# Designing a minibinder against a NUDIX protein

The target is a NUDIX domain-containing protein from Sphingomonadales.

Target sequence: MASFRDRWTVLGERVLLARPPYVTVTQQQVRTSAGATIDDFYRVDLASFAVCVPQLADGGIMTLWQYKHGPQAYGLSFPAGYLEPGEEPLAACQRELLEETGLAGGDWSHLGSFVDNGNQRGSLGHFYLATGCHFAGEPDHGDLEEMELRVMRPNEIDAALAAGQIQILHHAAAWSLARGALLG

Starting binder, 66 residues: MSKREQQLQRHYELVDEYAAAGLLDPKRVKAYKYWVKAYFEMKSRDTPPDEVDVERIFEEFLALLP

This is the structural model for those sequences.
Amino acid sequence: MASFRDRWTVLGERVLLARPPYVTVTQQQVRTSAGATIDDFYRVDLASFAVCVPQLADGGIMTLWQYKHGPQAYGLSFPAGYLEPGEEPLAACQRELLEETGLAGGDWSHLGSFVDNGNQRGSLGHFYLATGCHFAGEPDHGDLEEMELRVMRPNEIDAALAAGQIQILHHAAAWSLARGALLG
Amino acid sequence: MSKREQQLQRHYELVDEYAAAGLLDPKRVKAYKYWVKAYFEMKSRDTPPDEVDVERIFEEFLALLP
């Protein structure tokens, strides 16, 4: 008799769409822990990513005001990007920080890693706090005229979150995790 | 030109002056101006214009460079 704690069994699967590194959609036949068979359970694999909340030595937080096509709107976000093949998450995050903001250095803390969709998998996201960052290089994205770098105080970001200006779930999570670590 | 704009322009002049004096890398002047704008906006946002200390904010910005 299967326990209610048993993982489901994948009995078979087929790929419906594969467009690496962006998206893979898989249809699975699964057997639940209760013994029911589901023929059309969908898995969506999205690219892994890293996000950091970068703090300057004097306490200011570097943020981005930018367009995101998912919500089709401008919003407040943190430096983030996809992992390249074989790239460690911390290295990816440091690379994205430098590319998007020109910041480097600092003391890095891993805040956690999370799957973003409980039913379909989605992405695996890696979250960091970097304190004591300094201006080091030129951002590669400075010519994208619809993106603005902002230095913000923690309480200003708290207000932006409360006002709905952070529209992307993993950026809201990044600030919430970093805010807890900054308090602790 | 508003007082805020004059204060920002003064930061750009300080970048140019420091680069000319060899205190900042002249090849990076565009980057310094980009960063000092973002930094000045944060430091001055809740300060009355008459109370903004341009030279102090610029010194604080320099301390954030490597």
């Amino acid at each position: 008799m299967a326990s209610f704690r048993d993982r489901w069994t994948v009995l078979g699967e087929r790929v419906l769409l594969a467009r690496p590194p962006y998206v893979t959609v898989t249809q699975q036949q699964v057997r639940t822990s209760a013994g029911a068979t589901i023929d059309d359970f969908y898995r969506v694999d999205l690219a892994s990513f890293a996000v950091c909340v970068p703090q300057l030595a004097d306490g200011g937080i570097m943020t981005l005001w930018q367009y995101k096509h998912g919500p089709q709107a401008y919003g407040l976000s943190f430096p983030a990007g996809y992992l390249e093949p074989g790239e460690e998450p911390l290295a990816a995050c440091q690379r994205e920080l430098l590319e998007e903001t020109g910041l480097a250095g600092g003391d890095w803390s891993h805040l956690g890693s999370f799957v973003d969709n409980g039913n379909q998998r989605g992405s695996l996201g890696h979250f960091y706090l970097a304190t004591g960052c300094h201006f080091a290089g030129e951002p590669d994205h400075g010519d994208l005229e619809e993106m603005e770098l902002r230095v913000m105080r923690p309480n200003e970001i708290d207000a932006a979150l409360a006002a709905g200006q952070i529209q992307i779930l993993h950026h809201a999570a990044a600030w919430s995790l970093a805010r807890g670590a900054l308090l602790g | 030109m508003s007082k805020r704009e004059q204060q920002l322009q003064r930061h750009y002049e300080l970048v140019d002056e420091y680069a000319a004096a060899g205190l900042l890398d002249p090849k990076r002047v565009k980057a310094y101006k980009y960063w000092v704008k973002a930094y000045f906006e944060m430091k001055s946002r809740d300060t009355p214009p008459d109370e903004v200390d341009v030279e102090r904010i610029f010194e604080e910005f320099l301390a954030l460079l490597p």

The site includes a target strand, Glu148 to Met152, and loops carrying Asp58, Gly102, Phe135 and Pro139. The binder's second helix lies against the strand and nearby loops, while its third helix and tail meet the target around Phe135. All structures and binding effects here come from computation, not measurement.

## Round 1

Problem: What happens when binder Met42, in the second helix, changes to Ile?

Solution: Predicted affinity falls. Methionine rests against target Val151, Met152 and Arg153, with a backbone hydrogen bond to Arg153. Isoleucine branches near the backbone and may fit poorly, but the model cannot place this variant reliably.

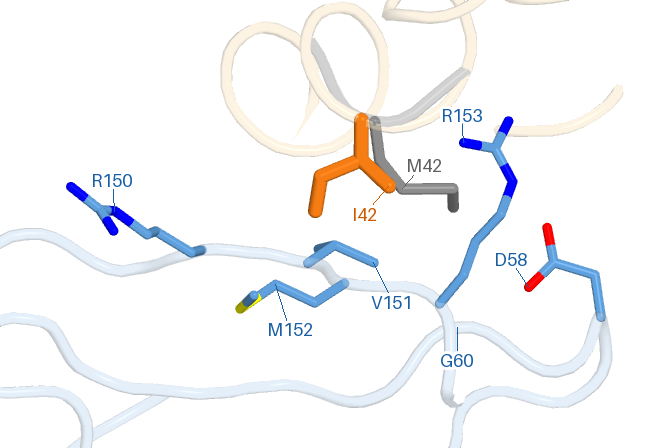
Met42 to Ile, overlaid on the earlier pose near target Val151, Met152 and Arg153, with the old side chain gray, the new one orange and target residues blue. These views use one predicted model apiece and draw its polar contacts as dashes; the discussion ignores those that don't recur across predictions.

## Round 2

Problem: How does Lys30 to Arg, in the binder's second helix, fare?

Solution: Computed binding holds about level. Lysine only grazes target Asp143, and arginine, though also positive, finds no lasting partner. Lys30 stays.

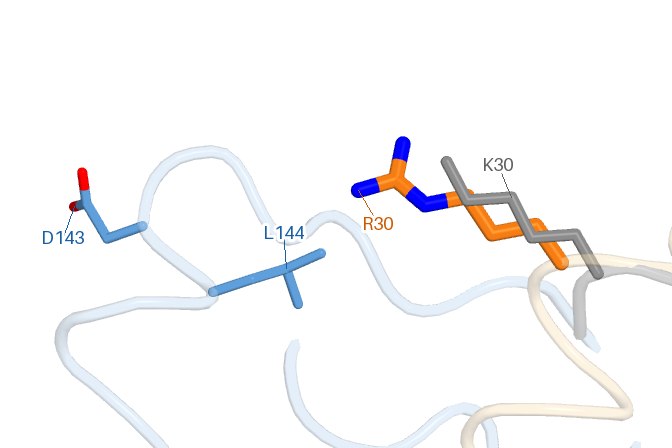
Lys30 to Arg, with target Asp143 and Leu144.

## Round 3

Problem: What follows from Trp35 to Val in the same helix?

Solution: The variant scores below the running best. Tryptophan's broad ring covers target Gly102, Phe135 and Pro139. Valine is probably too small to span that patch, though its binding geometry is uncertain.

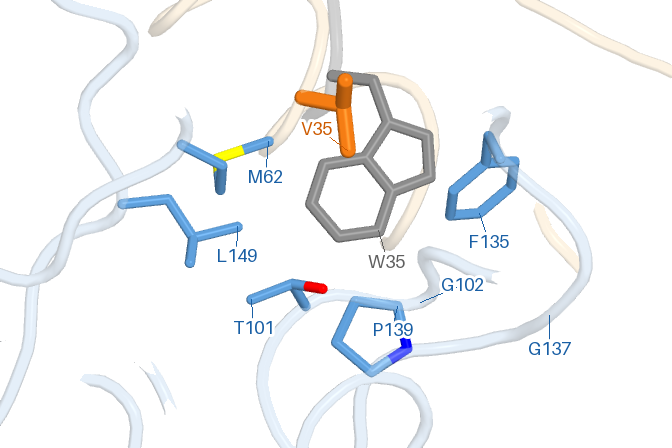
Trp35 to Val, with target Gly102, Phe135 and Pro139.

## Round 4

Problem: The binder takes Glu41 to Trp in its second helix and Phe61 to Lys in its third. What results?

Solution: The predicted effect is negative. One change removes a negative charge near target Glu148, while the other removes a ring lying against target Phe135. Losing that aromatic contact may be costly, but no dependable complex emerges and neither change is tested alone.

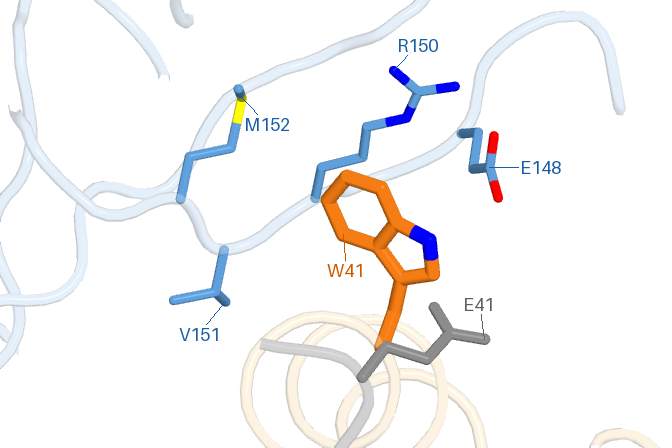
Glu41 to Trp, with target Glu148 and Arg150.

## Round 5

Problem: What does binder Met42 to Arg do?

Solution: Computed binding goes down. A positive charge replaces the neutral chain beside target Val151, Met152 and Arg153. Repulsion from Arg153 is plausible, but the variant's placement is too uncertain to show it.

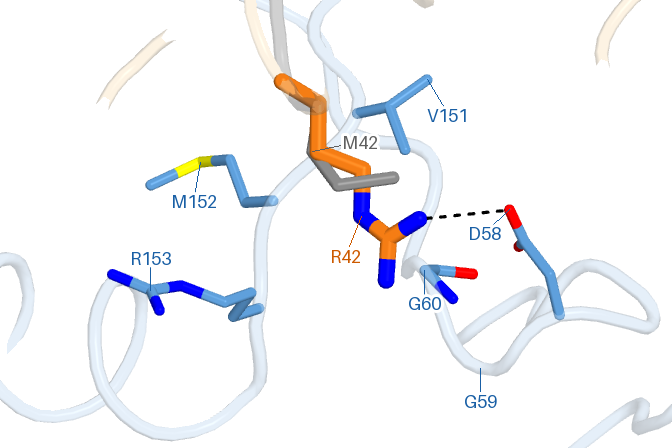
Met42 to Arg, with target Asp58, Val151 and Arg153.

## Round 6

Problem: How does binder Met42 to Ser compare?

Solution: It scores about even with the running best and is not kept. Serine loses target Met152 and Arg153 but still touches Val151 and hydrogen-bonds to its backbone. Binder Arg45 loses its own bond to that backbone, while binder Ala38 gains contact with target Leu149. These gains and losses may cancel.

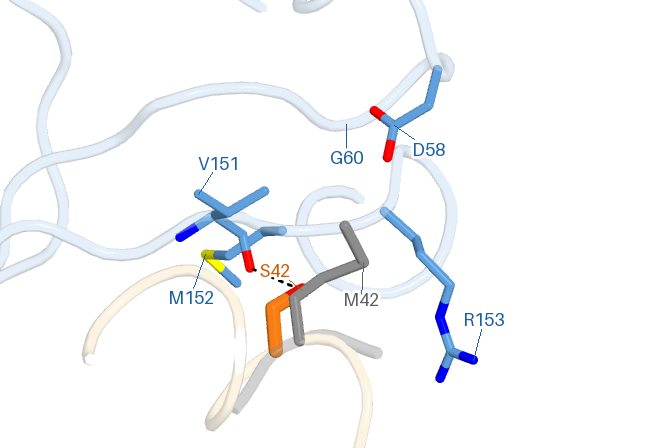
Met42 to Ser, with target Val151, Met152 and Arg153.

## Round 7

Problem: What is the effect of binder Met42 to Leu?

Solution: The calculation disfavors it, and yields no trustworthy arrangement of the complex. Hydrophobicity alone seems insufficient: methionine's flexible, unbranched chain may settle against target Val151, Met152 and Arg153 in a way leucine cannot.

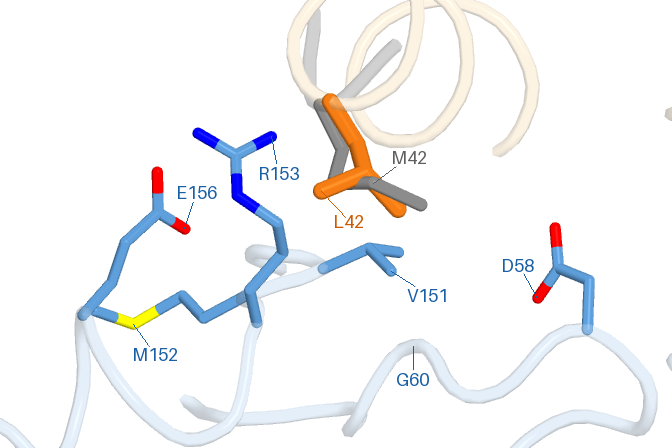
Met42 to Leu, with target Gly60, Val151 and Arg153.

## Round 8

Problem: What comes of Tyr34 to Arg in the binder's second helix?

Solution: Predicted affinity rises sharply, making this the running best. Tyrosine lies against target Leu149, whereas arginine reaches Leu144; binder Arg45 also loses its hydrogen bond to target Val151. These contacts do not explain so large a gain. A positive charge may suit a region containing target Asp143 and Glu148.

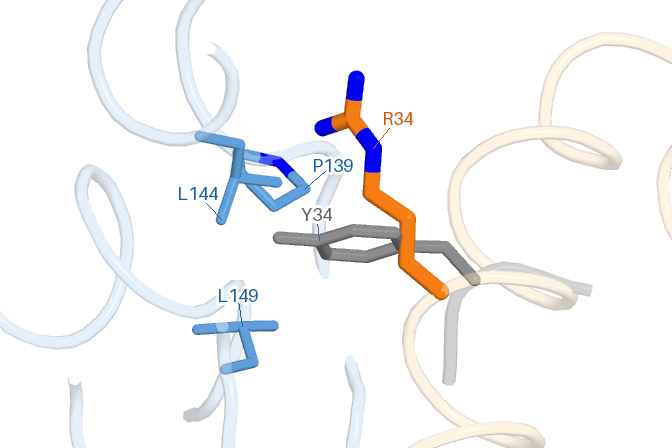
Tyr34 to Arg, with target Pro139, Leu144 and Leu149.

## Round 9

Problem: With Arg34 in place, what does Pro66 to Asp do at the binder's C-terminus?

Solution: Computed binding goes up, and Asp66 is kept. Like proline, it touches target His134 and Ala136, but it adds a hydrogen bond to His134 and a backbone-to-backbone bond with Phe135. Aspartate offers a carboxylate and a backbone NH, both absent from proline, which may explain the gain.

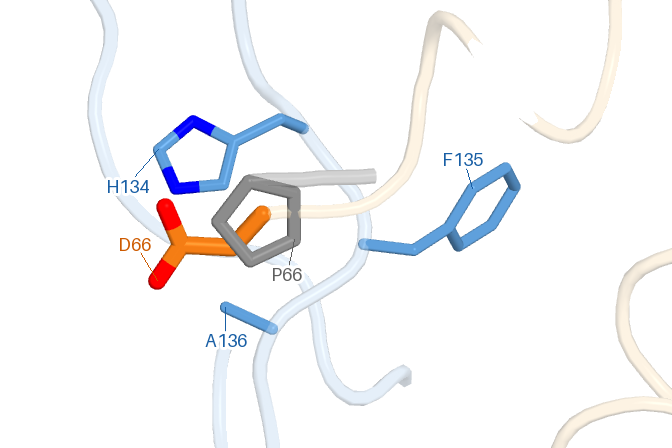
Pro66 to Asp, with target His134, Phe135 and Ala136.

## Round 10

Problem: How does Asp46 to Glu, in the binder's second helix, fare?

Solution: It scores above the running best and is carried forward. Aspartate forms a salt bridge with target Arg153 while sitting near the like-charged Glu156. The longer glutamate stays near Glu156 and lacks the bridge in this structure, so the contacts leave the gain unexplained.

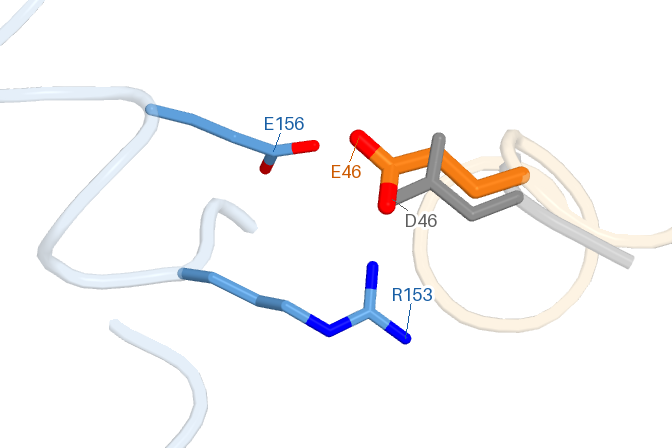
Asp46 to Glu, with target Arg153 and Glu156.

## Round 11

Problem: What follows from Tyr39 to Arg in the same helix?

Solution: Predicted affinity is essentially unchanged, so Tyr39 stays. A salt bridge to target Asp58 replaces tyrosine's hydrogen bond and packing there, perhaps an even trade. Binder Lys43 also comes near the positive target Arg153, and binder Leu64 leaves target Leu56.

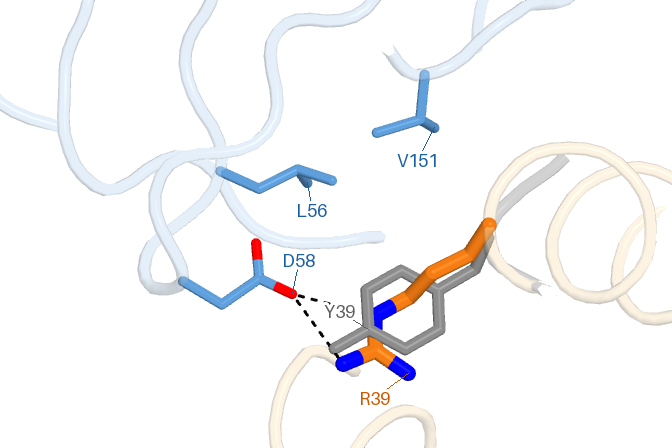
Tyr39 to Arg, with target Leu56 and Asp58.

## Round 12

Problem: What does Ala38 to Arg, midway along the binder's second helix, do?

Solution: Computed binding drops steeply. Alanine tucks against target Leu149 and Arg150. Arginine touches Leu149 and Val151 and bonds to the Leu149 backbone, but its neighbors pay: binder Arg34 loses contact with target Leu149, Trp35 its hydrogen bond to target Thr101, and Lys37 its salt bridge with target Glu148. The extra bulk probably disturbs a close fit.

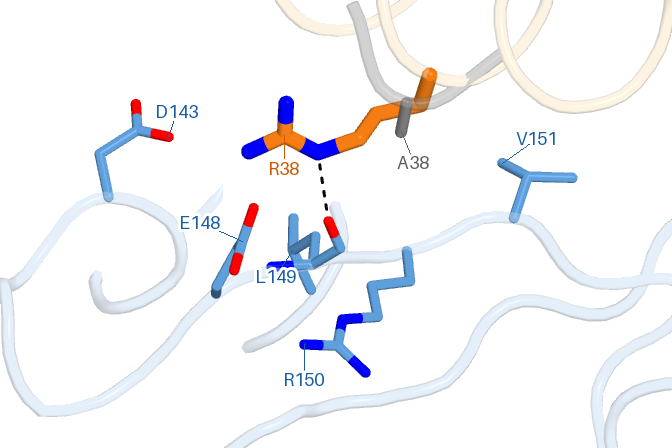
Ala38 to Arg, with target Glu148, Leu149, Arg150 and Val151.

## Round 13

Problem: Arg28 to Lys, in a binder loop, comes with Glu60 to Ala in the third helix. What results?

Solution: The predicted effect is positive, and both changes are kept. Lysine preserves arginine's hydrogen bond to the target Ala136 backbone, while position 60 has no stable target partner before or after. Binder Leu64 gains contact with target Asp58, and binder Lys43 approaches the like-charged target Arg153. The cause is unclear, and neither change can take sole credit.

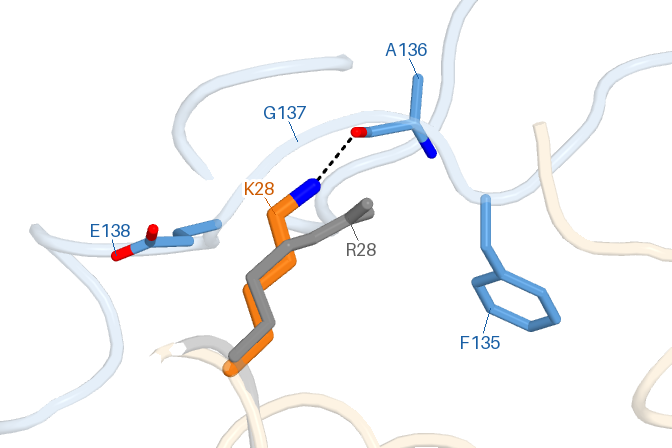
Arg28 to Lys, with target Ala136 and Glu138.

## Round 14

Problem: How does Leu65 to Tyr, in the binder's tail, compare?

Solution: It scores below the running best. Both side chains touch target Phe135, but with tyrosine, binder Leu64 loses contact with target Asp58. The larger ring may shift the tail.

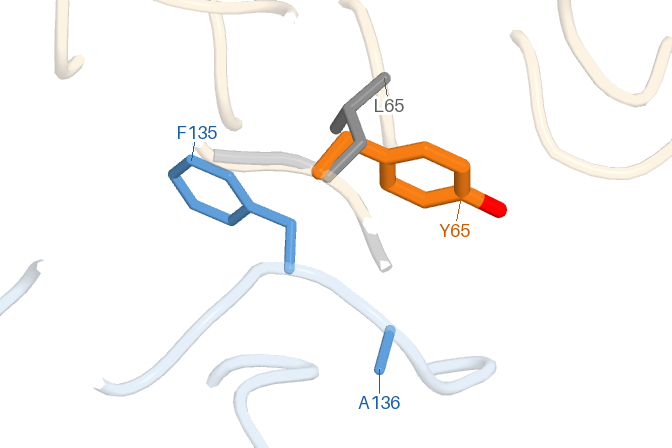
Leu65 to Tyr, with target Phe135 and Ala136.

## Round 15

Problem: What happens with binder Met42 to Asn?

Solution: Predicted affinity falls. Methionine here spans target Gly60, Val151, Met152 and Arg153; asparagine keeps only Val151. Binder Arg45 loses its bond to Val151 and nears Arg153, while binder Lys43 leaves Arg153 for a salt bridge with target Asp58. Unlike serine, asparagine makes no hydrogen bond to Val151, which may leave the lost packing uncompensated.

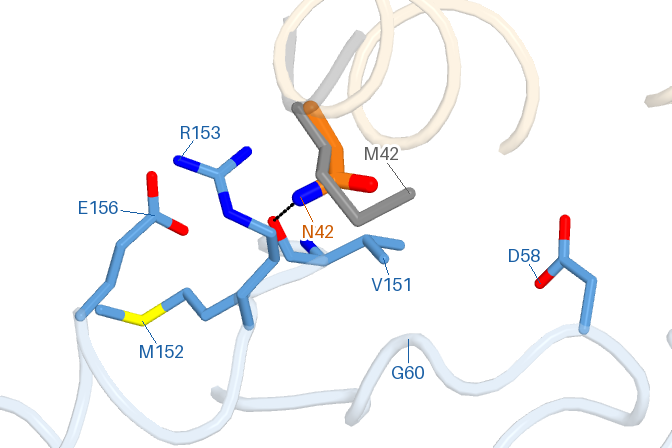
Met42 to Asn, with target Gly60, Val151, Met152 and Arg153.

## Round 16

Problem: What is the effect of binder Lys30 to His?

Solution: Computed binding barely moves, and Lys30 stays. Lysine now rests on target Asp143, while histidine makes no persistent contact, suggesting this interaction contributes little.

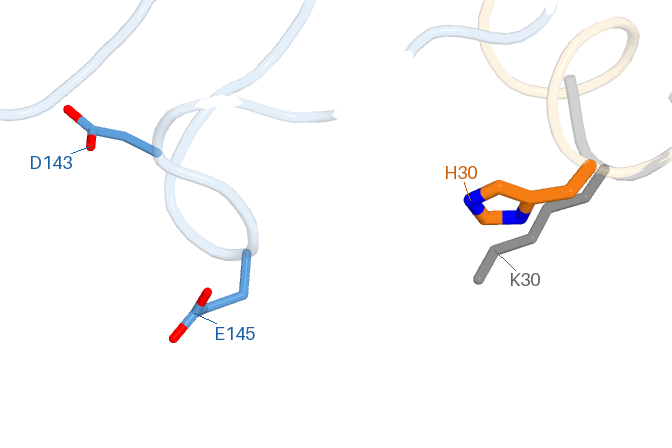
Lys30 to His, with target Asp143 and Glu145.

## What this target wants

The overall best comes from round 13 and combines Arg28 to Lys, Tyr34 to Arg, Asp46 to Glu, Glu60 to Ala and Pro66 to Asp. It scores far above the start, with a confidently predicted interface.

Final binder: MSKREQQLQRHYELVDEYAAAGLLDPKKVKAYKRWVKAYFEMKSRETPPDEVDVERIFEAFLALLD

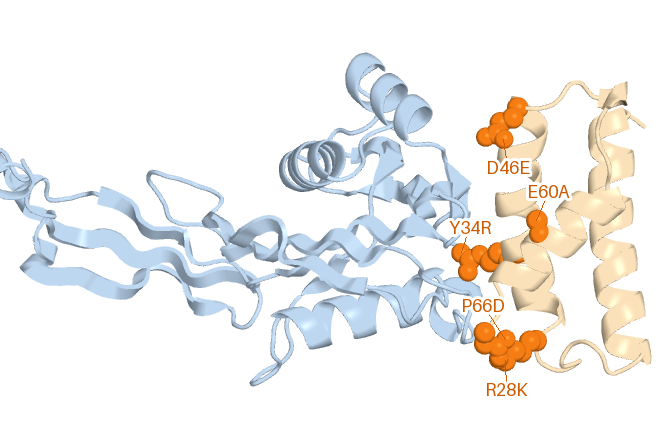
The final complex, with the target pale blue, the binder pale orange and side chains that differ from the start as orange spheres.

Along the binder's second helix, the predictions favor a broad aromatic at 35 against target Gly102, Phe135 and Pro139, and a small residue at 38 against the strand. Position 42 suits flexible methionine, with serine about equal in the starting design. Arginine at 34 gives the largest predicted gain; in the final complex it touches target Leu149 and hydrogen-bonds to the Met147 backbone.

Around this core, the calculation accepts tyrosine or arginine at binder position 39, facing target Asp58. It prefers glutamate at 46, which does bridge to target Arg153 in the final complex, and aspartate at 66, bonded to the target Phe135 backbone. Binder Phe61, Leu64 and Leu65 supply hydrophobic packing around Phe135, while Lys28 and Ala60 are supported only as a pair.

The predictions argue most strongly against bulky arginine at binder position 38. They also disfavor valine at 35, tyrosine at 65, Trp41 combined with Lys61, and isoleucine, leucine, arginine or asparagine at 42.